# Mutational analysis of an antibody Fv designed against a bacterial RAMA domain-containing protein

The target was a bacterial RAMA domain-containing protein, with the sequence: MGYIEIADVTLQMIIDAGIILPGTSVYNSVDENIVGVLNEDGSITLDINGQLKNFPYPSGAARAIVNLSVNGWIFWKIKENNLFNTLKHYKDLYLKLNPLKNKI

The starting Fv, numbered sequentially along each chain, was: VH: QVQLVQSGAEVKKPGASVKVSCKASGYTSTAAGIEWVRQAPRQGLEWMGEIFQKIGIQRLNQKFKDRVTMTRDTSTSTVYMELSSLRSEDTAVYYCARLNIYIGLEYWGQGTLVTVSS VL: DIVMTQTPLSLSVTPGQPASISCRSSQSVQNLLGTSWLYWYLHKPGQPPQLLIYEASKRASGVPDRFSGSGSGTDFTLKISRVEAEDVGVYYCMQGMHYPYTFGGGTKVEIK

A model of the two together, with the target as the first chain:
């Protein structure tokens, strides 16, 4: 009962903060072979065997690709300024700003 | 060099449909969105929607969602915007543009004039 | 929808003189990191629109340094330090933070 709810940050919260824009492509590798699109609600849409499928969480989307339990926040990356950053990178940016609001 | 080439001008009657093409060349990444923006005579720019070439997802301005369909042909690097139930106020130049979501609309097609007249 | 309001509607400028265009958004287009998803485009006669400024203040590739953008949150300004003949056209701001993307009504710049 003592843990901080801020640690349960969703992609939707990060998108609502304008840190990631909706419609951003997400990749599992720098060669852009596996790609999805982020939606306004934080879900990820993938093309699985010719069908569009929507996944509410990054790890569920990643599992649909590799069929193993993986950390979706590390698996998925965004290309920004020719650099690939994990979704965790953007989560860490969000957490840095939001946990400090009451102390600043 | 990135280039977007659009289909030619069209004249349509009210109630008809128009389908404008936009062919991309000089760039191999298809992860970016292709946006459609129009300008009616003596009016400003208006965003109509977008289609992502690789995934095929489209996002439409609510104003047009019942009349606009976007499709793509990945083999020819071409996207299409079809506007149905045309009205005289749909007379406009229609542009496609390639979005870098963080930098903006960097590359634009030459525009396609669609004239809707009775 | 976020409404983007530009002033003035038109400018008539003596060559070599500065110009300033204002754009206001009906809600903030600035993220928690301080980035404003605000863009400026120039639509010259007979050409498609061209990107000038992104992130409120960053010049797009190939854009002369006489163009500068400033502002944050809801209030933004495009400045042309010395207007030249090739700068004639209609300038539009656009917000890219929220769907649908919306443009300002435009500011026509002419040489007098």
């Amino acid at each position: 009962m003592g843990y901080i709810e801020i640690a349960d940050v969703t992609l939707q919260m990060i998108i609502d903060a304008g840190i990631i824009l909706p419609g951003t492509s997400v990749y599992n590798s720098v060669d852009e072979n596996i790609v999805g699109v982020l939606n306004e609600d934080g879900s990820i849409t993938l093309d699985i065997n010719g069908q569009l499928k929507n996944f509410p969480y990054p790890s569920g989307a990643a599992r649909a690709i590799v069929n193993l339990s993986v950390n979706g926040w590390i698996f998925w990356k965004i290309k920004e300024n020719n650099l690939f950053n994990t979704l965790k990178h953007y989560k860490d940016l969000y957490l840095k700003l939001n946990p400090l609001k009451n102390k600043i | 060099q990135v280039q977007l080439v659009q289909s030619g001008a069209e004249v349509k009657k009210p109630g008809a449909s128009v389908k404008v093409s936009c062919k991309a060349s000089g760039y191999t990444s298809t992860a970016a969105g292709i946006e459609w923006v129009r300008q009616a005579p003596r009016q400003g720019l208006e965003w109509m929607g977008e289609i992502f070439q690789k995934i095929g997802i489209q996002r439409l301005n609510q104003k047009f969602k019942d009349r606009v369909t976007m499709t793509r042909d990945t083999s020819t690097s071409t996207v299409y915007m079809e506007l149905s139930s045309l009205r005289s106020e749909d007379t406009a130049v229609y542009y496609c543009a390639r979005l870098n979501i963080y930098i903006g609309l960097e590359y634009w097609g030459q525009g396609t004039l669609v004239t809707v007249s009775s | 929808d976020i409404v983007m309001t530009q002033t003035p509607l038109s400018l008539s400028v003596t060559p070599g003189q500065p110009a300033s265009i204002s754009c206001r958004s009906s809600q903030s287009v600035q993220n928690l990191l301080g980035t404003s998803w605000l863009y400026w485009y120039l639509h010259k006669p007979g050409q498609p629109p061209q990107l000038l400024i992104y992130e409120a203040s960053k010049r797009a590739s190939g854009v002369p340094d006489r163009f500068s953008g400033s502002g944050s949150g809801t209030d933004f300004t495009l400045k042309i330090s010395r207007v030249e003949a090739e700068d004639v056209g209609v300038y539009y701001c656009m917000q890219g933070m929220h769907y649908p993307y919306t443009f300002g009504g435009g500011t026509k710049v002419e040489i007098k």

All structures were computed rather than measured, so every effect on binding described here is a prediction.

(1) The first variant carried VL M97->L in CDR-L3, where the methionine of the starting design only grazed target D16, A17, G18, L21 and P22. It scored below that design, which remained the parent. No reliable binding pose was obtained, so the contacts of the leucine could not be assigned. The faint contacts of the methionine did not explain the loss, although a branched side chain may have fitted this space less easily than a flexible, unbranched one.

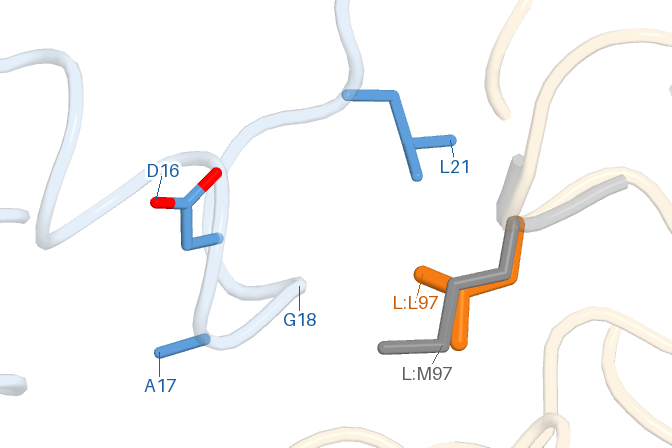
VL M97->L is shown with the old side chain in gray, the new one in orange, and target D16, A17, G18 and L21 in blue. Dashes in these pictures mark polar contacts in a single prediction; the text goes by what most predictions agree on, which may be fewer bonds.

(2) In CDR-H2, VH I57->L replaced an isoleucine that rested against target V37 and T45. Predicted binding was improved, and the variant became the parent. The leucine kept both contacts and also reached target L52. Nearby, VH I55 gained packing against target T45 and VH R59 against target N39, while VH Y102 lost its contact with target L21 and its hydrogen bond to target T24. Moving the branch point one carbon outward probably let the side chain cover this largely nonpolar strand surface more fully.

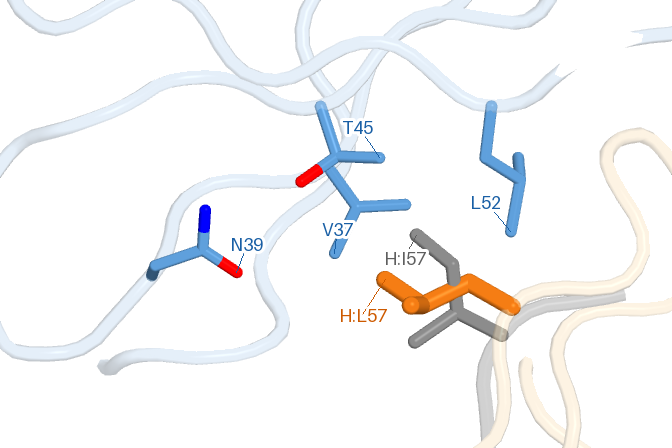
VH I57->L is shown with target V37, N39, T45 and L52.

(3) VL N31->F altered a CDR-L1 asparagine that lay against target G18 and hydrogen-bonded to its backbone. The mutation was predicted to be severely damaging and was discarded. The Fv could no longer be placed on the target with confidence. Because glycine has no side chain, this position faced the target's main chain directly, and there was probably too little room for an aromatic ring.

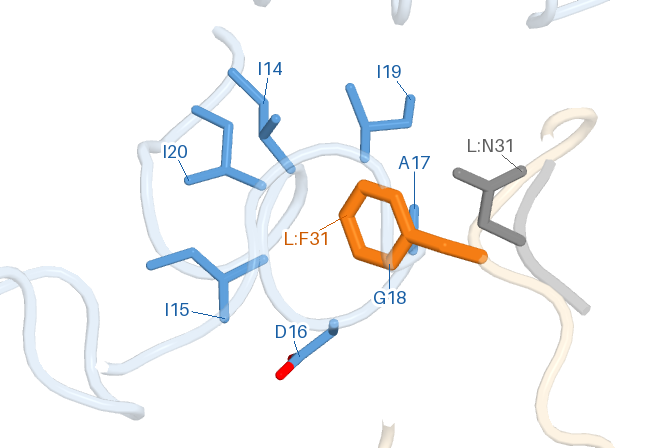
VL N31->F is laid onto the parent's pose, beside target residues I14 to I20.

(4) VH G56->Y introduced a large side chain into CDR-H2 at a glycine that had only marginal contact with target L52. This variant scored far below the parent, which was retained. Modelling gave no dependable complex. The tyrosine may have crowded the target, or the loop may have needed a backbone conformation that glycine adopts more readily than other residues.

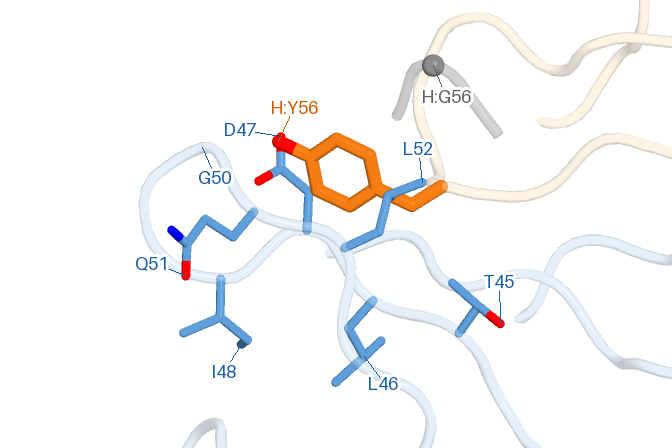
VH G56->Y is superimposed on the parent's pose, near target T45, D47, G50, Q51 and L52.

(5) With VL N31->S, a serine took the place of the asparagine that packed against target G18 and bonded to its backbone. The change was predicted to be advantageous and was carried forward alongside VH I57->L. The serine still lay against target G18 but did not make the hydrogen bond, which was evidently dispensable. A smaller side chain may have allowed CDR-L1 to settle more comfortably against the target, although no new contact accounted for the gain.

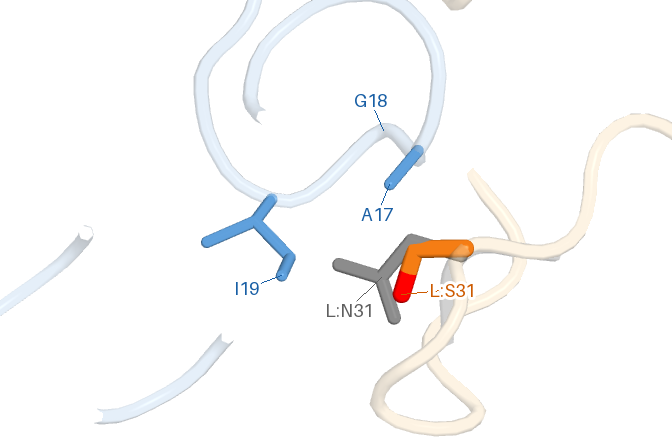
VL N31->S is shown with target A17, G18 and I19.

(6) VL S31->L exchanged the new serine, in contact with target G18, for a larger, nonpolar residue. Predicted binding was greatly reduced, and the serine was kept. No trustworthy pose emerged. Taken with the phenylalanine variant, the result suggested that this site, close against the target backbone, suited a small polar residue and could not accommodate hydrophobic bulk.

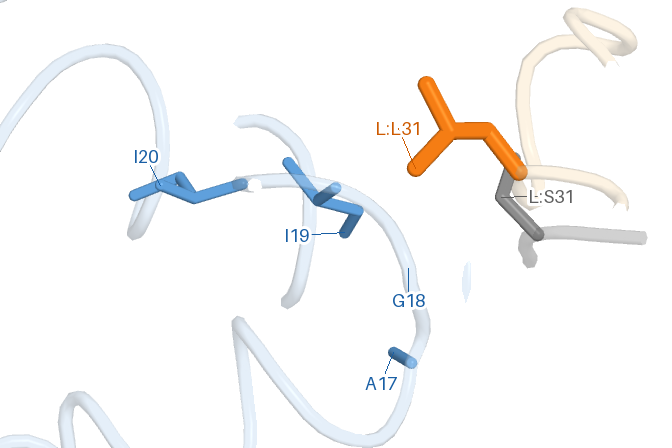
VL S31->L is shown beside target A17, G18, I19 and I20.

(7) VL M97->R placed a positive charge where the methionine lightly brushed target D16, A17, G18, L21 and P22. The variant scored about level with the parent and was not adopted. The arginine formed a hydrogen bond to the backbone of target D16 and packed against target G18. Being long and flexible like methionine, it may have fitted where leucine had not, while the cost of removing water from its charged group may have cancelled the benefit of the new contacts.

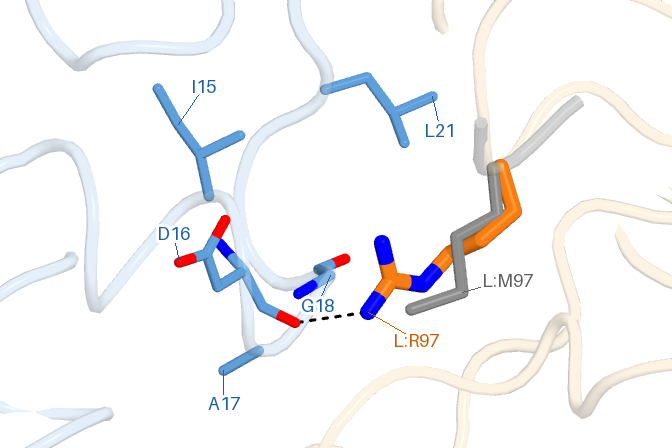
VL M97->R is shown with target I15, D16, A17, G18 and L21.

(8) In CDR-L1, VL W37->L replaced a tryptophan that both hydrogen-bonded to the backbone of target G18 and packed against target L21. The mutation was predicted to be highly damaging, so the parent stood. The binding pose became uncertain. An indole offers a broad nonpolar face and a hydrogen-bond donor in one rigid group, whereas leucine is smaller and its side chain cannot donate. Either deficit could have been responsible, and this variant did not separate them.

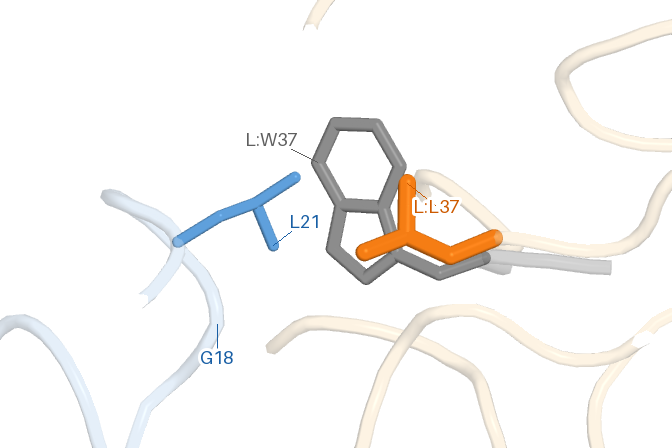
VL W37->L is shown next to target G18 and L21.

(9) VH A31->D changed a CDR-H1 alanine that touched target Y27 and V35 and hydrogen-bonded through its own backbone to target S25. Predicted binding was essentially unchanged, and the alanine stayed. The aspartate preserved the backbone bond and the packing against target Y27, and added a hydrogen bond to that tyrosine, but it no longer packed against target V35. The gain of a polar contact and the loss of a nonpolar one appeared to balance.

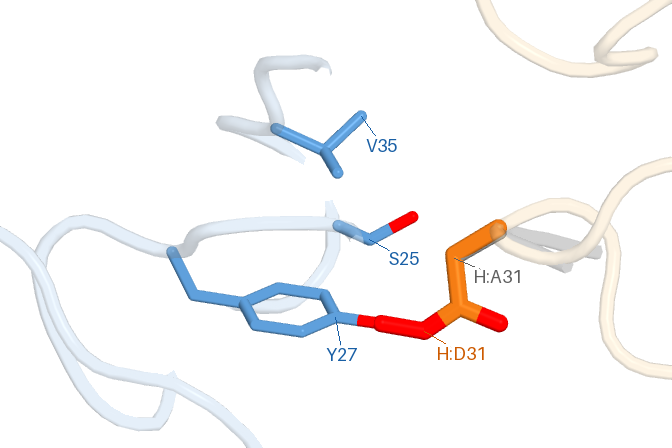
VH A31->D is shown with target S25, Y27 and V35.

(10) VH F52->H substituted one ring for another in CDR-H2, where the phenylalanine lay on target G23 and V37. The variant scored above the parent and succeeded it, retaining the two earlier accepted mutations. The histidine gave up the contact with target G23, kept that with V37, and formed a hydrogen bond to target S25. This patch presented a hydroxyl beside a nonpolar side chain, and an imidazole probably suited it because it could engage both.

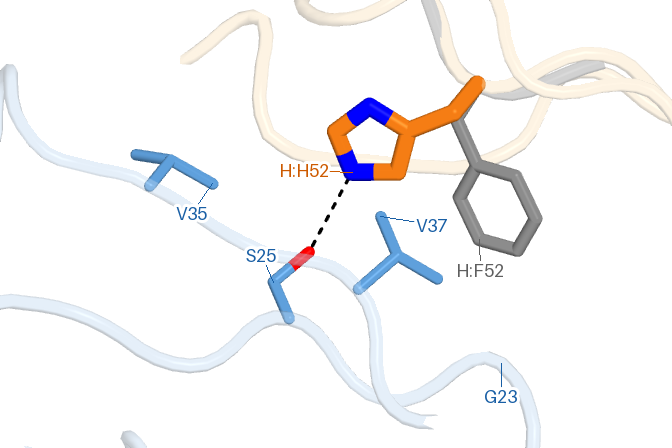
VH F52->H is shown with target G23, S25, V35 and V37.

(11) In CDR-L3, VL Y99->V shortened a residue that packed against target P22 and E40 and hydrogen-bonded to the backbone of P22. The mutation was predicted to be tolerated, but it brought no clear gain and was not kept. The valine made no persistent contact with the target. Meanwhile, VH R59 abandoned its hydrogen bonds to target N39 and the L38 backbone, bonding instead to the backbone of target P22 and packing against G23. This rearrangement may have compensated for the missing tyrosine.

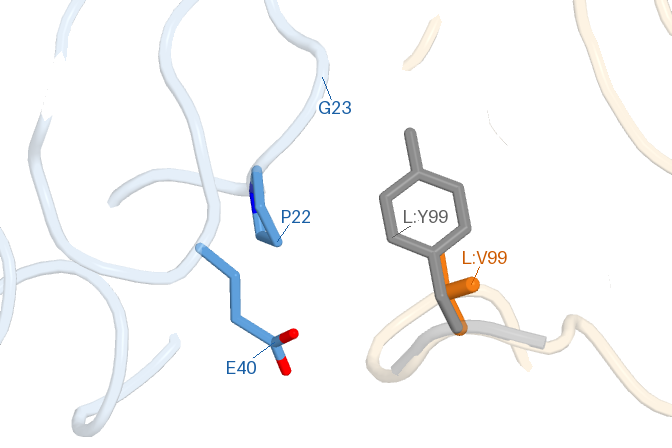
VL Y99->V is shown beside target P22, G23 and E40.

(12) VH G56->S added a small polar side chain at the glycine that skimmed target L52. Predicted binding was reduced, and the parent was left as it was. The serine made equally little contact with target L52, but in neighbouring CDR-H1, VH A31 lost its backbone hydrogen bond to target S25 and its packing against target Y27 and V35. Since both serine and tyrosine were unfavourable here, glycine probably permitted a loop shape or closeness of approach on which the seating of VH depended.

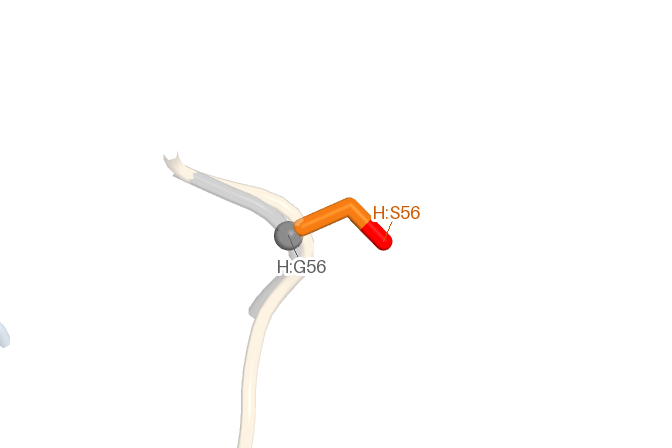
VH G56->S is shown with no target residue near enough to be drawn.

(13) VH L57->D put a carboxylate in place of the leucine that contacted target V37, T45 and L52. The variant scored far below the parent and was set aside. It yielded no convincing pose. Aspartate branches at the same carbon as leucine, but it is charged and strongly hydrated. Burying it on this mostly nonpolar patch would probably have cost both the hydrophobic packing and its own interactions with water.

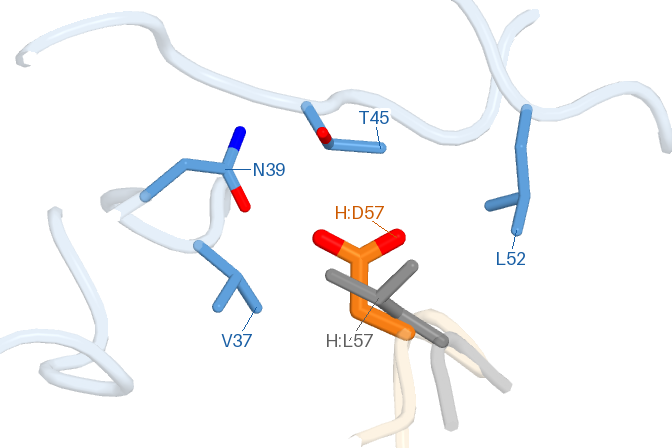
VH L57->D is overlaid on the parent's pose, with target V37, N39, T45 and L52.

(14) VH H52->D replaced the histidine that hydrogen-bonded to target S25 and rested on target V37. Predicted binding was sharply reduced, so the histidine was retained. The complex could not be modelled reliably. Although aspartate can accept a hydrogen bond from serine, it lacks the ring with which both phenylalanine and histidine covered target V37. The loss of that packing, together with a charge beside the valine, was the likely cause.

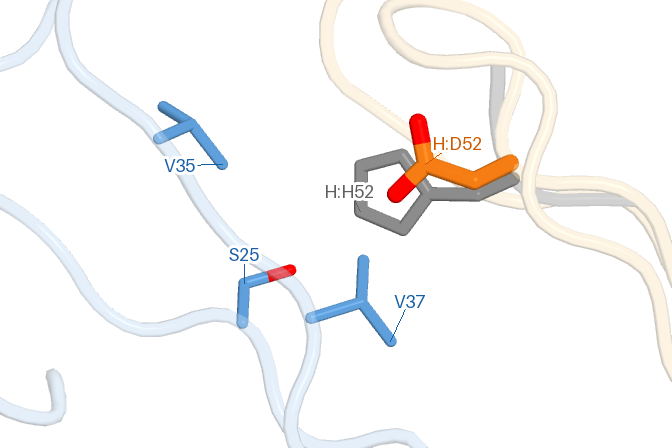
VH H52->D is laid onto the parent's pose, near target S25, V35 and V37.

(15) VL Y101->K altered a CDR-L3 tyrosine that made only glancing contact with target P22. The mutation was predicted to be damaging and was not carried forward. The lysine found no stable partner on the target, and VH A31 lost its packing against target V35. So slight an original contact hardly explained the result. The tyrosine may instead have supported the arrangement of the loops where VL meets VH.

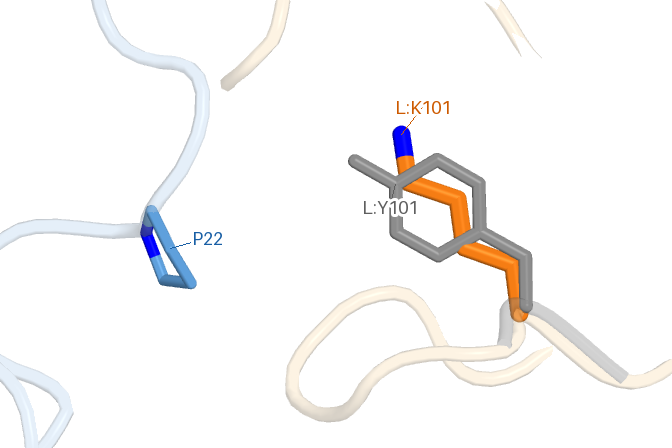
VL Y101->K is shown with target P22.

(16) In CDR-H3, VH Y102->A truncated a tyrosine that packed against target E80 in the parent. This variant scored below the parent, and the tyrosine was kept. The alanine had no lasting contact with the target. Its methyl group was presumably too short to reach target E80, suggesting that the ring remained useful even without its original hydrogen bond to target T24.

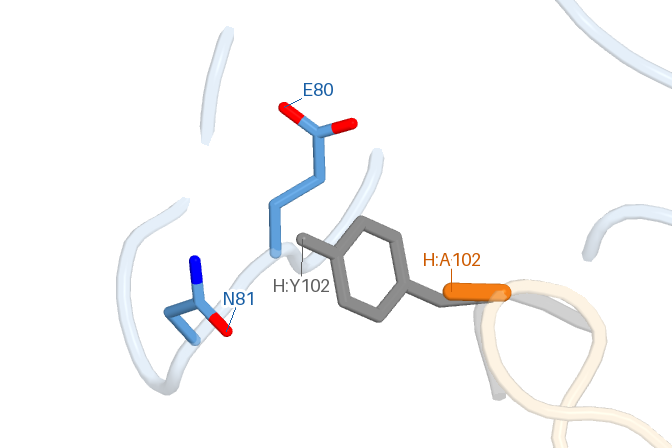
VH Y102->A is shown beside target E80 and N81.

The best design overall was variant 10, which combined VH F52->H/I57->L with VL N31->S. It scored far above the starting design, and its interface was predicted with confidence.

Its sequence was: VH: QVQLVQSGAEVKKPGASVKVSCKASGYTSTAAGIEWVRQAPRQGLEWMGEIHQKIGLQRLNQKFKDRVTMTRDTSTSTVYMELSSLRSEDTAVYYCARLNIYIGLEYWGQGTLVTVSS VL: DIVMTQTPLSLSVTPGQPASISCRSSQSVQSLLGTSWLYWYLHKPGQPPQLLIYEASKRASGVPDRFSGSGSGTDFTLKISRVEAEDVGVYYCMQGMHYPYTFGGGTKVEIK

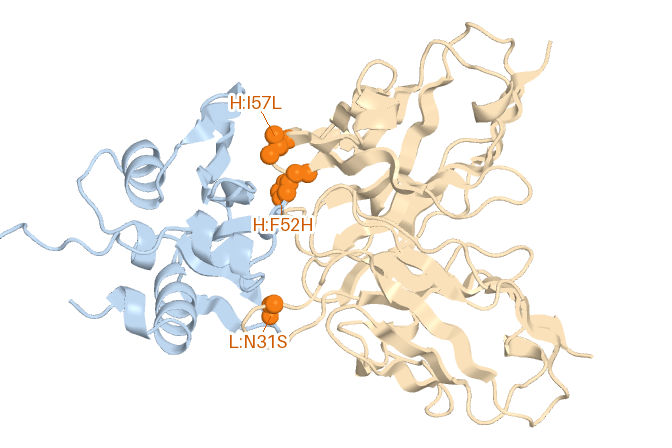
The whole final complex is shown with the target in pale blue, the Fv in pale orange, and the side chains that differ from the start as orange spheres.

Taken together, the predictions favoured a binder that covered the target's strands with VH and its helices and adjoining loop with VL. On the strands, they favoured an aliphatic residue at VH 57, with leucine preferred to isoleucine against target V37, T45 and L52. At VH 52 they favoured a ring over target V37, ideally a histidine that could also bond to target S25. Glycine was preferred at VH 56, and tyrosine at VH 102 against target E80. VH A31, K54, I55, R59 and I101 completed this side of the modelled interface, although only A31 among them was varied.

On the VL side, the predictions favoured a small polar residue at position 31 against target G18, with serine the best tested. They also favoured tryptophan at VL 37, bridging the target G18 backbone and L21, and tyrosine over lysine at VL 101. VL L32 and L33, which were not varied, lay on the hydrophobic surface formed by target A17, I19, L93, Y94 and L97.

Aspartate at VH 31, arginine at VL 97 and valine at VL 99 were each tolerated without predicted gain. The changes most strongly disfavoured were hydrophobic bulk at VL 31, a large side chain at VH 56, aspartate at VH 52 or 57, and leucine in place of VL W37. Serine at VH 56 and leucine at VL 97 were also disfavoured, so the predictions argued for caution even at positions that scarcely touched the target.